# Fitting a nanobody to a freshwater metagenome protein

How does a binder grip a surface where small hydrophobic groups lie among long polar side chains? Covering carbon releases water favorably, but burying a charge or amide without a partner costs energy. The target, an unannotated freshwater metagenome protein or possibly one domain of it, poses this problem across helices, a strand and a C-terminal tail. All structures and binding effects here are computed, and none has been measured.

Target sequence: MATVRLRRGAQEDVAKADGSQLSAIANGLKKLQVSPDLRGEALGDNLAGYRKLVLGCRKLRIVYKYDPLEDLVIVIAIGRRRDEEVYKLALSRISDDSADSLGDI

Starting nanobody (VHH): EVQLQESGGGLVQAGGSLRLSCAASGRTSSILVMGWFRQAPGKEREFVAEINLRIGLTYYADSVKGRFTISRDNAKNTVYLQMNSLKPEDTAVYYCAAVLISDLSLSYWGQGTQVTVSS

The predicted pose of the binder on its target:
Amino acid sequence: MATVRLRRGAQEDVAKADGSQLSAIANGLKKLQVSPDLRGEALGDNLAGYRKLVLGCRKLRIVYKYDPLEDLVIVIAIGRRRDEEVYKLALSRISDDSADSLGDI
Amino acid sequence: EVQLQESGGGLVQAGGSLRLSCAASGRTSSILVMGWFRQAPGKEREFVAEINLRIGLTYYADSVKGRFTISRDNAKNTVYLQMNSLKPEDTAVYYCAAVLISDLSLSYWGQGTQVTVSS
């Protein structure tokens, strides 16, 4: 099974989620442990190389990338599709890639 | 405010097992992530394992994958580190740490518990 890691921004998204959203998020993250390159849909344009997973509530998305060499899923944003919110969050975070270190908690 | 208390450290022979506990008290509902770090004499403190208390997601340092398991007991506000197949290089002071929901840059630390693995 693939390792799933939340970047700091995605950790903040989880911290802000309400109880109904947490169940959907947890289930989505569990799904990404299995065949993450076959789940969700590839994103294009400024988010090329990333994928999105639509959660069971259909209002939430997980934006992630998969490194097959490390069998690692890196989640950069969790949020609503409304007004492109989650994609705007993801875009603002890809320039800070070096700011989050694994294990920095 | 949050206080963390580690327990379960001690002396164990190589190949043995040990279980560390970290009990959280105070404003425990404010904790997002709990985890373990360790520091051997003369070395930098290093990450060992973490668990997100809201979603149950775990993460491990490469050096401990497959040997150590982090888990939680929500009713007791406690996280555990089950350490199996211990090696002399696992000898260190183990620190529990917690990160708050309100500000991920703020962390709380326990006093540490000594783990010594003899050959």
């Amino acid at each position: 099974m693939a390792t799933v890691r939340l970047r700091r921004g995605a950790q903040e998204d989880v911290a802000k989620a309400d109880g109904s959203q947490l169940s959907a998020i947890a289930n989505g993250l569990k799904k990404l442990q299995v065949s993450p390159d076959l789940r969700g849909e590839a994103l294009g344009d400024n988010l090329a190389g990333y994928r999105k997973l639509v959660l069971g509530c259909r209002k939430l998305r997980i934006v992630y990338k998969y490194d097959p060499l490390e069998d690692l899923v890196i989640v950069i944003a969790i949020g609503r599709r409304r007004d492109e919110e989650v994609y705007k969050l993801a875009l603002s975070r890809i320039s800070d890639d070096s700011a989050d270190s694994l294990g920095d908690i | 405010e949050v206080q963390l208390q580690e327990s379960g450290g001690g002396l164990v022979q190589a190949g043995g097992s040990l279980r560390l506990s970290c009990a959280a008290s105070g404003r425990t509902s404010s904790i997002l992530v709990m985890g373990w770090f360790r520091q051997a004499p003369g070395k930098e403190r290093e990450f060992v394992a973490e668990i997100n208390l809201r979603i149950g997601l775990t993460y491990y340092a490469d050096s401990v994958k497959g040997r150590f398991t982090i888990s939680r007991d929500n009713a007791k506000n406690t996280v555990y580190l089950q350490m199996n197949s211990l090696k002399p290089e696992d000898t260190a002071v183990y620190y529990c740490a917690a990160v708050l929901i309100s500000d991920l840059s703020l962390s709380y630390w326990g006093q540490g518990t000594q783990v010594t693995v003899s050959s």

Numbering is sequential along each chain, with no antibody scheme, and residues are the binder's unless marked as the target's.

Initially, CDR1 meets the target's Gln11 and Ala15, CDR2 spans the strand and helices, and CDR3 lays Leu104 across target Arg8, Gln11 and Glu12. Val33, Phe37, Glu50 and Val99 surround target Ile105 in the tail. This design is the first running best.

## p.Val33Lys

What does a long, charged lysine do in place of this CDR1 valine?

Prediction: The modelled interface is about as good as before, so the running best stays. Val33 rests against target Ile105, whereas Lys33 hydrogen-bonds to target Gln11 and the backbone of target Gly103. Arg54 loses its bond to the target's Ala15 backbone, and these changes may cancel out.

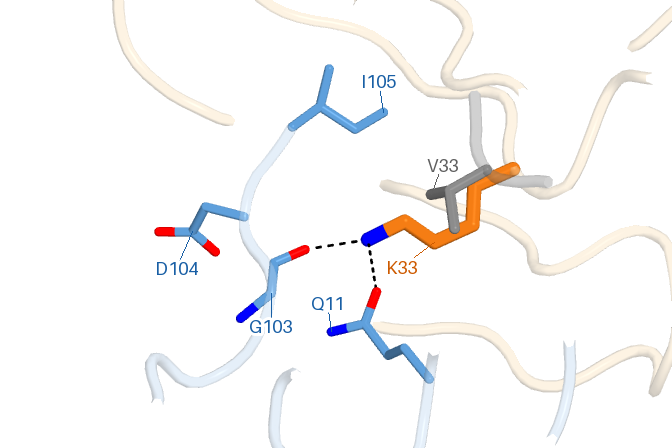
The p.Val33Lys site, with the old side chain gray, the new one orange, and target Gln11, Gly103, Asp104 and Ile105 blue. In every panel, a dashed line is a polar contact in that particular model; a bond that most other predictions lack is treated as absent in the text.

## p.Leu32Phe

How does an aromatic ring compare with leucine in CDR1?

Prediction: Predicted affinity rises sharply, and this variant becomes the running best. Phe32 keeps leucine's contacts with target Gln11 and Ala15 and also reaches target Val14. The broader ring probably covers more hydrophobic helix surface, outweighing the loss of Arg54's bond to the target's Ala15 backbone.

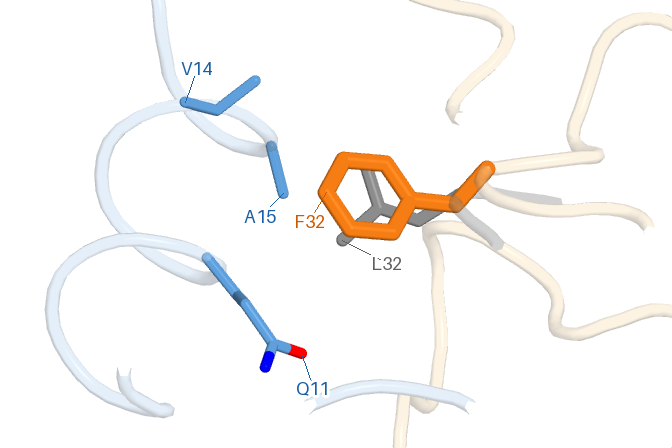
The p.Leu32Phe mutation beside target Gln11, Val14 and Ala15.

## p.Val33Lys + p.Asn52Ile + p.Ile101Val

What if the lysine comes with a hydrophobic CDR2 residue and a shorter CDR3 residue?

Prediction: This is a better predicted binder, and all three mutations carry forward. Position 33 trades contact with target Leu102 for a hydrogen bond to target Gln11. Ile52 grazes target Leu6, where asparagine had no lasting partner, and position 101 still skims target Ala15. Arg54 regains its bond to that alanine but loses packing against target Val14, while Leu57 loosens from target Val4. No single mutation can be credited.

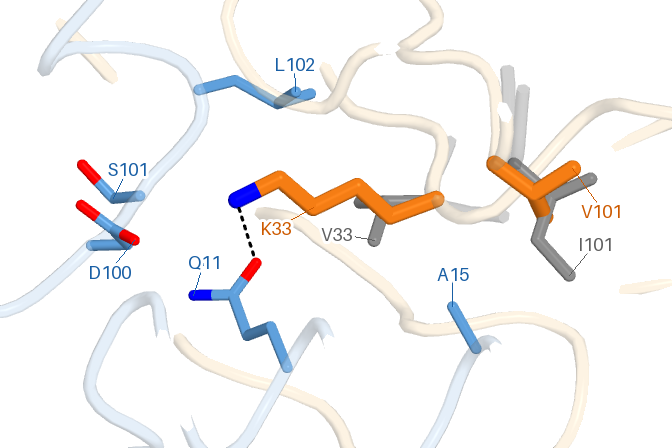
The p.Val33Lys and p.Ile101Val sites with target Gln11, Ala15 and Leu102.

## p.Gly35Thr + p.Arg54Asp + p.Tyr59Arg

What follows from enlarging a CDR1 glycine while rearranging charges in CDR2?

Prediction: Predicted affinity falls steeply, and the variant is dropped. In the running best, Arg54 bonds to the backbone of target Val14, Ala15 and Ala17, Tyr59 lies against target Thr3 and Arg5, and Gly35 has no regular partner. The variant cannot be placed reliably, leaving the cause unresolved.

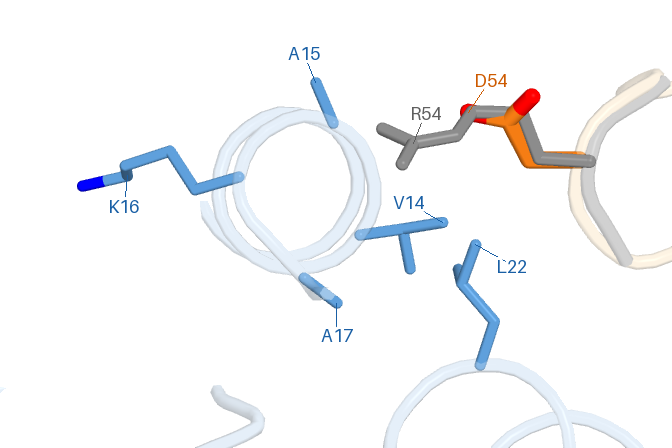
The p.Arg54Asp site, overlaid on the earlier design's pose, near target Val14 to Ala17 and Leu22.

## p.Leu104Ile

Does it matter where this CDR3 side chain branches?

Prediction: The modelled interface deteriorates, so leucine stays. Ile104 retains target Arg8 and Glu12 but loses target Gln11. Branching nearer the backbone may fit less well among their long side chains.

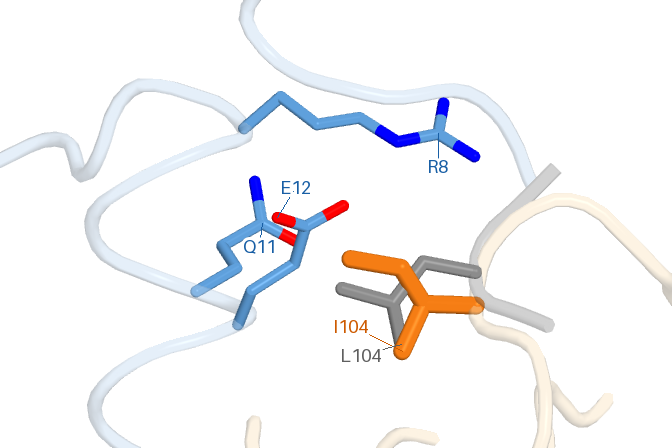
The p.Leu104Ile mutation among target Arg8, Gln11 and Glu12.

## p.Leu104Asn

How does a polar amide fare at the same position?

Prediction: The mutation is predicted to be strongly deleterious and is discarded. Leucine's packing against target Arg8, Gln11 and Glu12 gives way to glancing contact with target Arg8 and Ser101, and Ile55 loses target Ala26. This polar patch seems to offer carbon stems that leucine covers better.

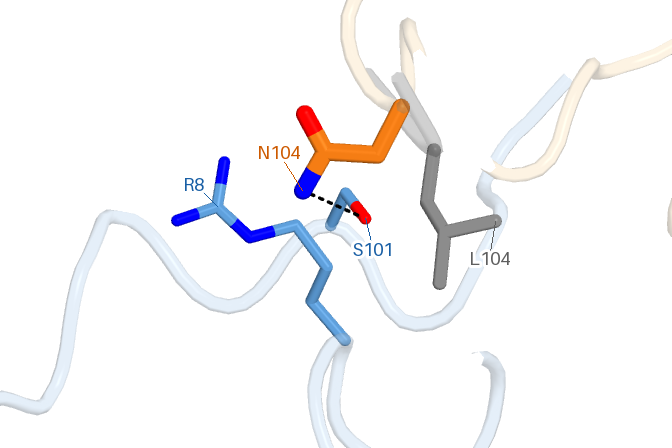
The p.Leu104Asn site near target Arg8 and Ser101, with the old binder overlaid on the new pose.

## p.Ile55Pro

What happens when proline constrains CDR2?

Prediction: Predicted affinity decreases, and isoleucine is retained. Ile55 touches target Val14 and Ala26, while Pro55 keeps only the alanine. Neighboring Arg54 also loses its bonds to the target backbone, suggesting a change in loop shape.

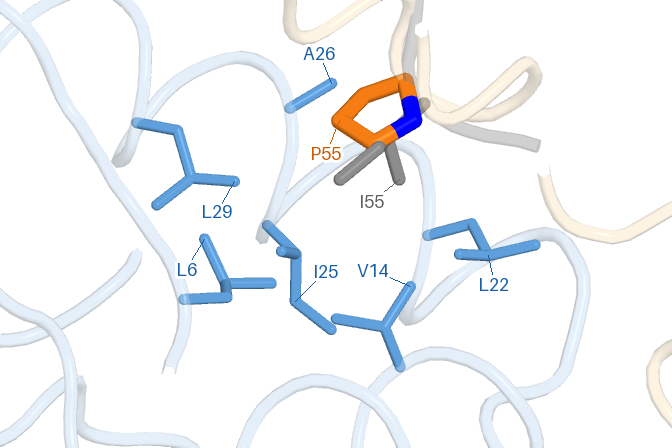
The p.Ile55Pro mutation with target Val14, Leu22, Ala26 and their neighbors.

## p.Phe32Pro

And what does proline do in CDR1?

Prediction: The result is a far poorer predicted binder, which is set aside. No dependable binding geometry emerges. Removing the ring that covers target Gln11, Val14 and Ala15 could be responsible, as could proline's restricted backbone.

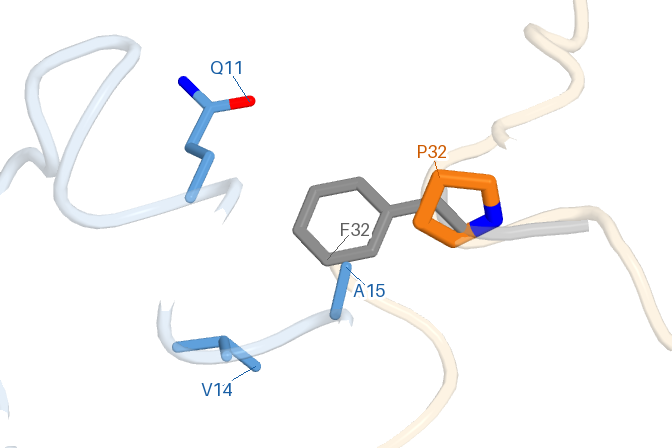
The p.Phe32Pro site, superimposed on the earlier design's pose, beside target Gln11, Val14 and Ala15.

## p.Met34Tyr + p.Arg54Lys + p.Leu57Ala

How does a CDR1 tyrosine combine with a different cation and a smaller residue in CDR2?

Prediction: Predicted affinity falls, leaving the running best unchanged. Lys54 keeps arginine's contact with target Leu22 and its bond to the target's Ala15 backbone, but loses the other bonds. Ala57 gives up light contacts with target Val4, Leu6 and Leu29, and position 34 has no steady partner either way. The individual effects cannot be separated.

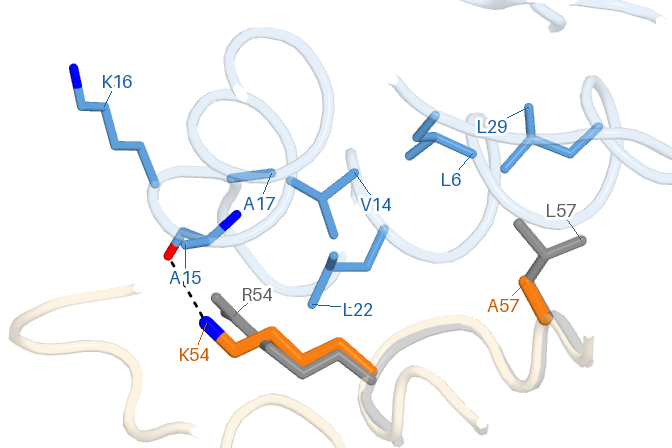
The p.Arg54Lys and p.Leu57Ala sites with target Leu6, Ala15, Leu22 and Leu29.

## p.Phe32His + p.Tyr59Phe

What if a CDR1 ring becomes more polar and a CDR2 ring less so?

Prediction: The pair is predicted to be highly deleterious and is not kept. The variant's placement is uncertain. Histidine may suit target Val14 and Ala15 poorly, or tyrosine's hydroxyl may matter near target Thr3 and Arg5.

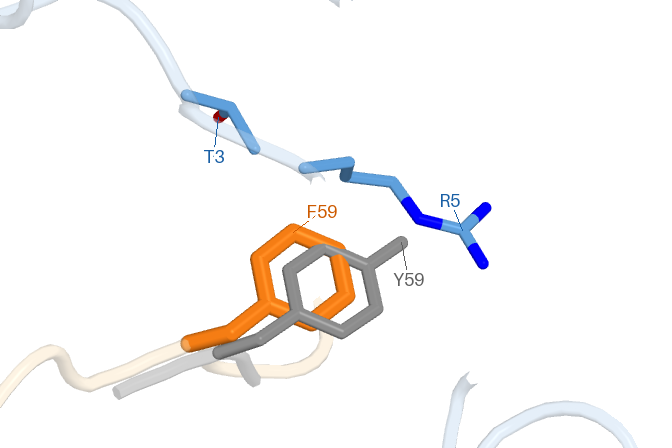
The p.Tyr59Phe mutation beside target Thr3 and Arg5.

## p.Ala97Ser + p.Ser105Tyr

What do an extra hydroxyl and an aromatic ring bring to CDR3?

Prediction: Together they are predicted to be roughly neutral, and the running best stands. Tyr105 settles against target Arg8, which serine only brushes, while position 97 stays without a stable contact. Added contact evidently need not raise predicted affinity.

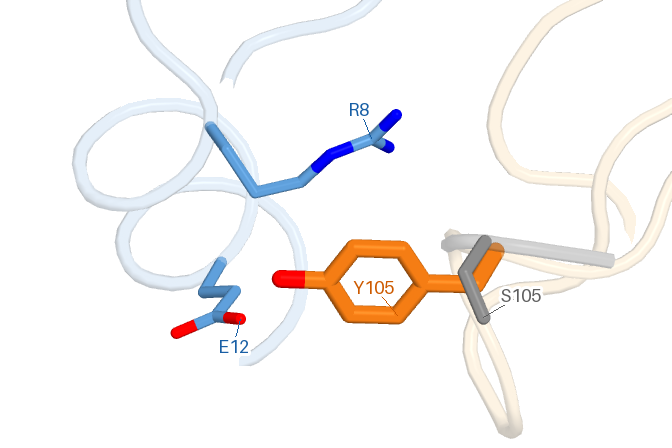
The p.Ser105Tyr mutation near target Arg8 and Glu12.

## p.Leu57Ala + p.Ser107Gly

What comes of trimming side chains in both CDR2 and CDR3?

Prediction: The modelled interface deteriorates severely, so neither mutation is adopted. Ala57 loses leucine's light contacts with target Val4, Leu6 and Leu29, and Gly107 loses serine's packing against target Ile105. Either loss may matter, and glycine may also loosen the loop.

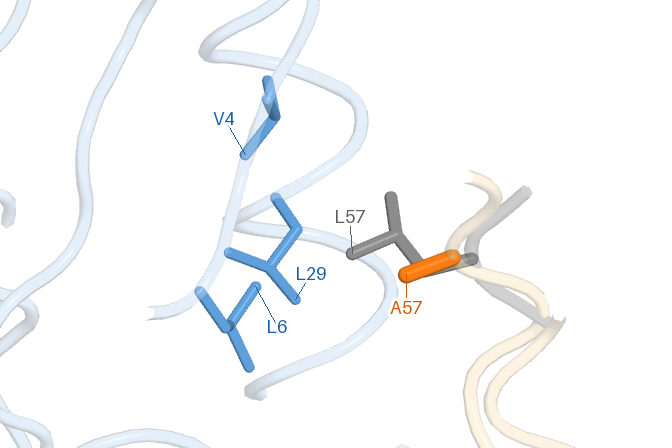
The p.Leu57Ala mutation facing target Val4, Leu6 and Leu29.

## p.Gly35Ser + p.Arg54Phe

How do a CDR1 serine and a CDR2 phenylalanine fare together?

Prediction: Predicted affinity decreases greatly, and the running best remains. Phenylalanine cannot reproduce arginine's side-chain bonds to the target backbone, and Ser35 might crowd the nanobody's own structure. Without a trustworthy model of the complex, both explanations are tentative.

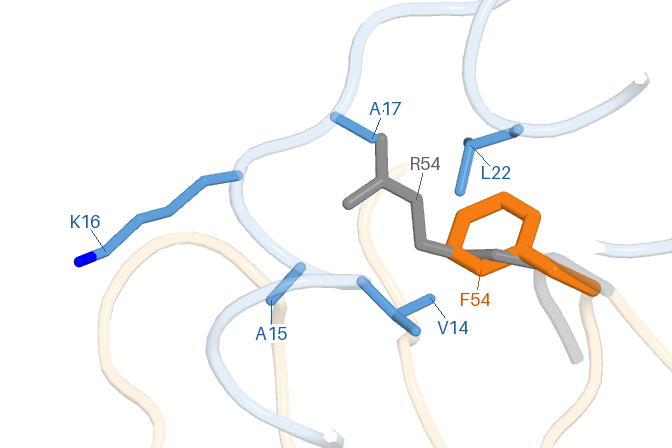
The p.Arg54Phe mutation near target Val14 to Ala17 and Leu22.

## p.Leu57Ile + p.Tyr59Arg + p.Leu104Tyr

What if CDR2 changes branching and charge while CDR3 gains a ring?

Prediction: This much poorer predicted binder is discarded. The mutations alter both the residues facing the target strand and the leucine covering target Arg8, Gln11 and Glu12. The new arrangement is too uncertain to assign a cause.

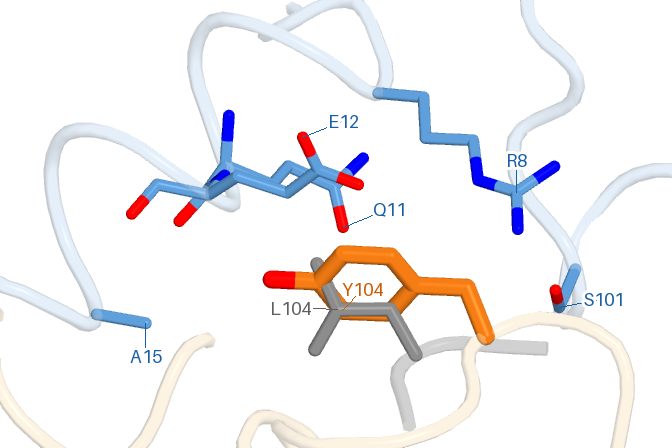
The p.Leu104Tyr mutation with target Arg8, Gln11, Glu12 and nearby residues.

## p.Phe32Leu

How does the original CDR1 leucine behave in the present background?

Prediction: Predicted affinity falls, so Phe32 stays. Leucine holds target Ala15 but loses target Gln11 and Val14. Arg54 also loses bonds to target Val14 and Ala17, although Leu57 gains packing against target Val4. The ring's wider reach again appears useful.

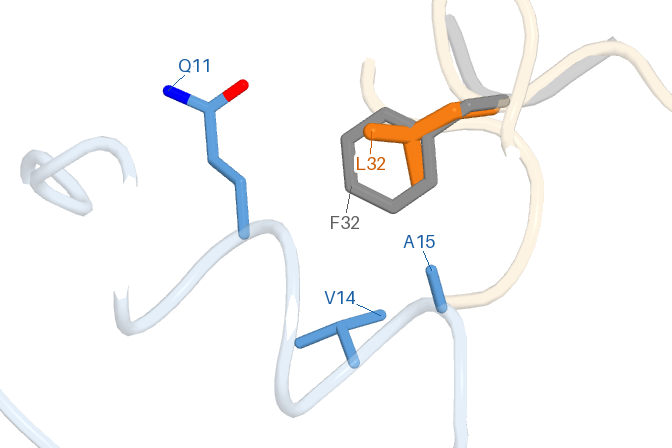
The p.Phe32Leu mutation beside target Gln11, Val14 and Ala15.

## p.Lys33Thr + p.Ile55Ser + p.Leu104Val

What happens with a shorter side chain in each CDR?

Prediction: The combination is predicted to be strongly deleterious and is left behind. It replaces Lys33, which bonds to target Gln11, along with Ile55 and Leu104, which cover helix surfaces. Lost reach is a plausible cause, but the variant finds no convincing position on the target.

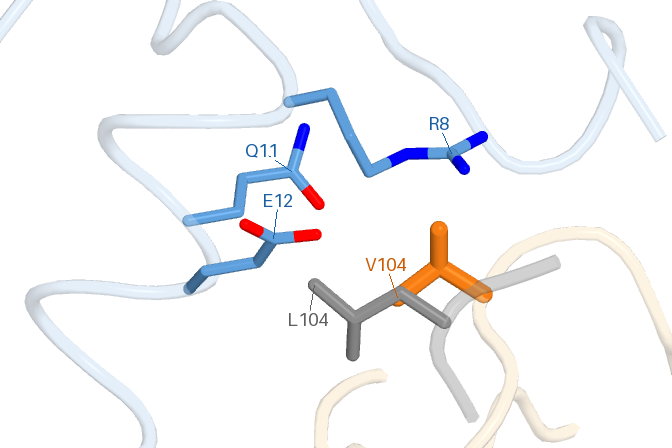
The p.Leu104Val site, laid over the earlier design's pose, with target Arg8, Gln11 and Glu12.

## p.Arg54Ala + p.Val99Thr

What results from cutting the CDR2 arginine to alanine and placing a hydroxyl in CDR3?

Prediction: Predicted affinity increases, making this the running best. Ala54 keeps contact with target Leu22 but gives up arginine's bonds to the target backbone, and Thr99 only grazes target Ile105, where valine packs. The contacts do not explain the gain. Perhaps arginine's bonds scarcely repay the cost of ordering and dehydrating it, but neither mutation is tested alone.

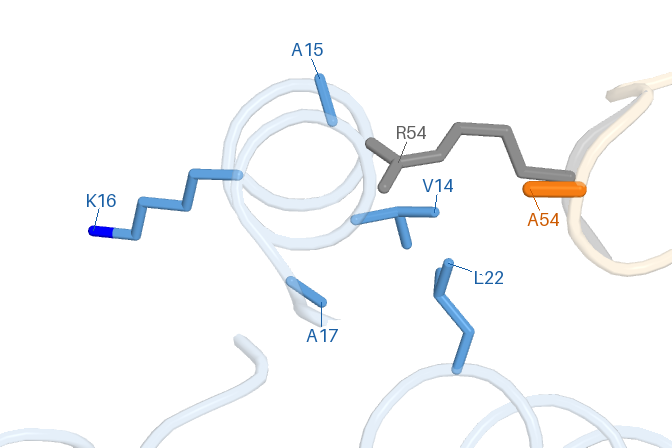
The p.Arg54Ala mutation near target Val14 to Ala17 and Leu22.

## p.Phe32Leu + p.Thr99Val

What if these CDR1 and CDR3 positions revert to their starting residues?

Prediction: The modelled interface deteriorates, and both reversions are dropped. Val99 regains packing against target Ile105 as Ser107 loses it, and Leu32 again lets go of target Gln11 and Val14. Given its earlier result alone, p.Phe32Leu could account for the decline.

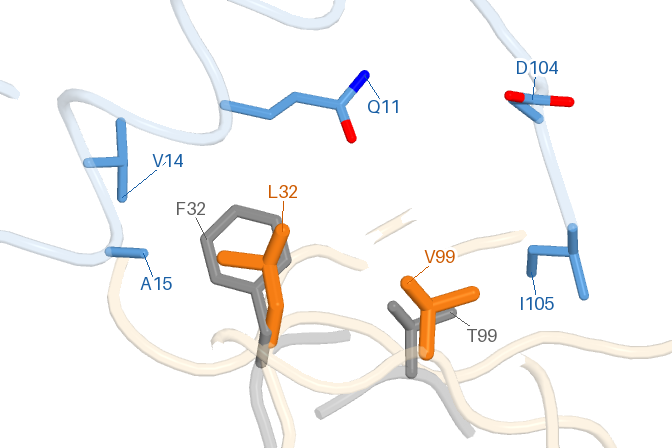
The p.Phe32Leu and p.Thr99Val sites with target Gln11, Val14, Ala15 and Ile105.

## p.Phe32Leu + p.Leu104Ile + p.Ser107Asp

How do two familiar mutations combine with a negative charge in CDR3?

Prediction: Predicted affinity falls sharply, and the running best holds. The complex cannot be modelled with confidence. The first two mutations are each unfavorable alone in an earlier background, and aspartate may further disturb the site where Ser107 touches target Ile105 and bonds to its backbone.

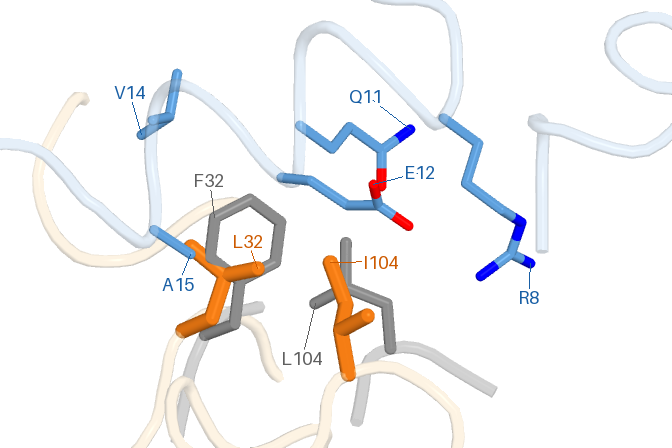
The p.Leu104Ile and p.Phe32Leu sites with target Arg8, Gln11, Glu12, Val14 and Ala15.

## What the predictions favor

The overall best carries p.Leu32Phe + p.Val33Lys + p.Asn52Ile + p.Arg54Ala + p.Val99Thr + p.Ile101Val. It is a far better predicted binder than the start, with a confidently modelled interface.

Final sequence: EVQLQESGGGLVQAGGSLRLSCAASGRTSSIFKMGWFRQAPGKEREFVAEIILAIGLTYYADSVKGRFTISRDNAKNTVYLQMNSLKPEDTAVYYCAATLVSDLSLSYWGQGTQVTVSS

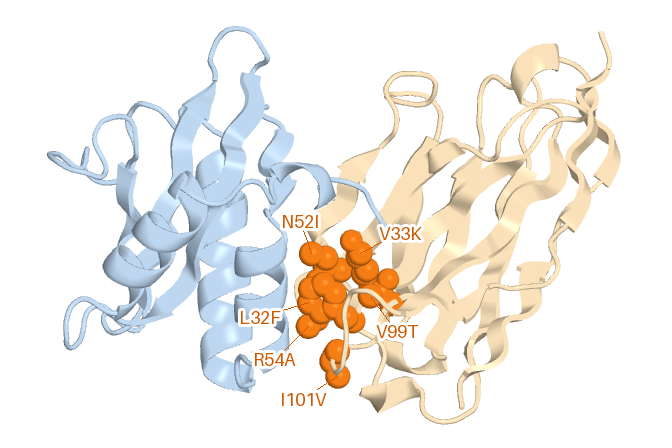
The whole final complex, with the target pale blue, the binder pale orange and side chains that differ from the start as orange spheres.

The predictions most clearly favor well-shaped hydrophobic side chains against the target's helices. Phe32 covers target Gln11, Val14 and Ala15, Leu104 lies across target Arg8, Gln11 and Glu12, and Ile55 meets target Val14, Leu22 and Ala26. Single mutations support each choice.

Evidence elsewhere rests mostly on combined mutations and modelled contacts. Along the strand, it favors aliphatic Leu57 against target Val4 and Leu6, and aromatic Tyr59 against target Thr3 and Arg5. Lys33, framework Phe37 and Ser107 gather around target Ile105, with serine bonding to its backbone and lysine to target Gln11 and the target's Asp104 backbone. Position 54 can be small and nonpolar, at least alongside Thr99.

The predictions disfavor proline at 32 or 55, leucine at 32, asparagine or isoleucine at 104, and trimming 57 and 107 together. Close hydrophobic fit appears to be a better guide on this target than added hydrogen bonds.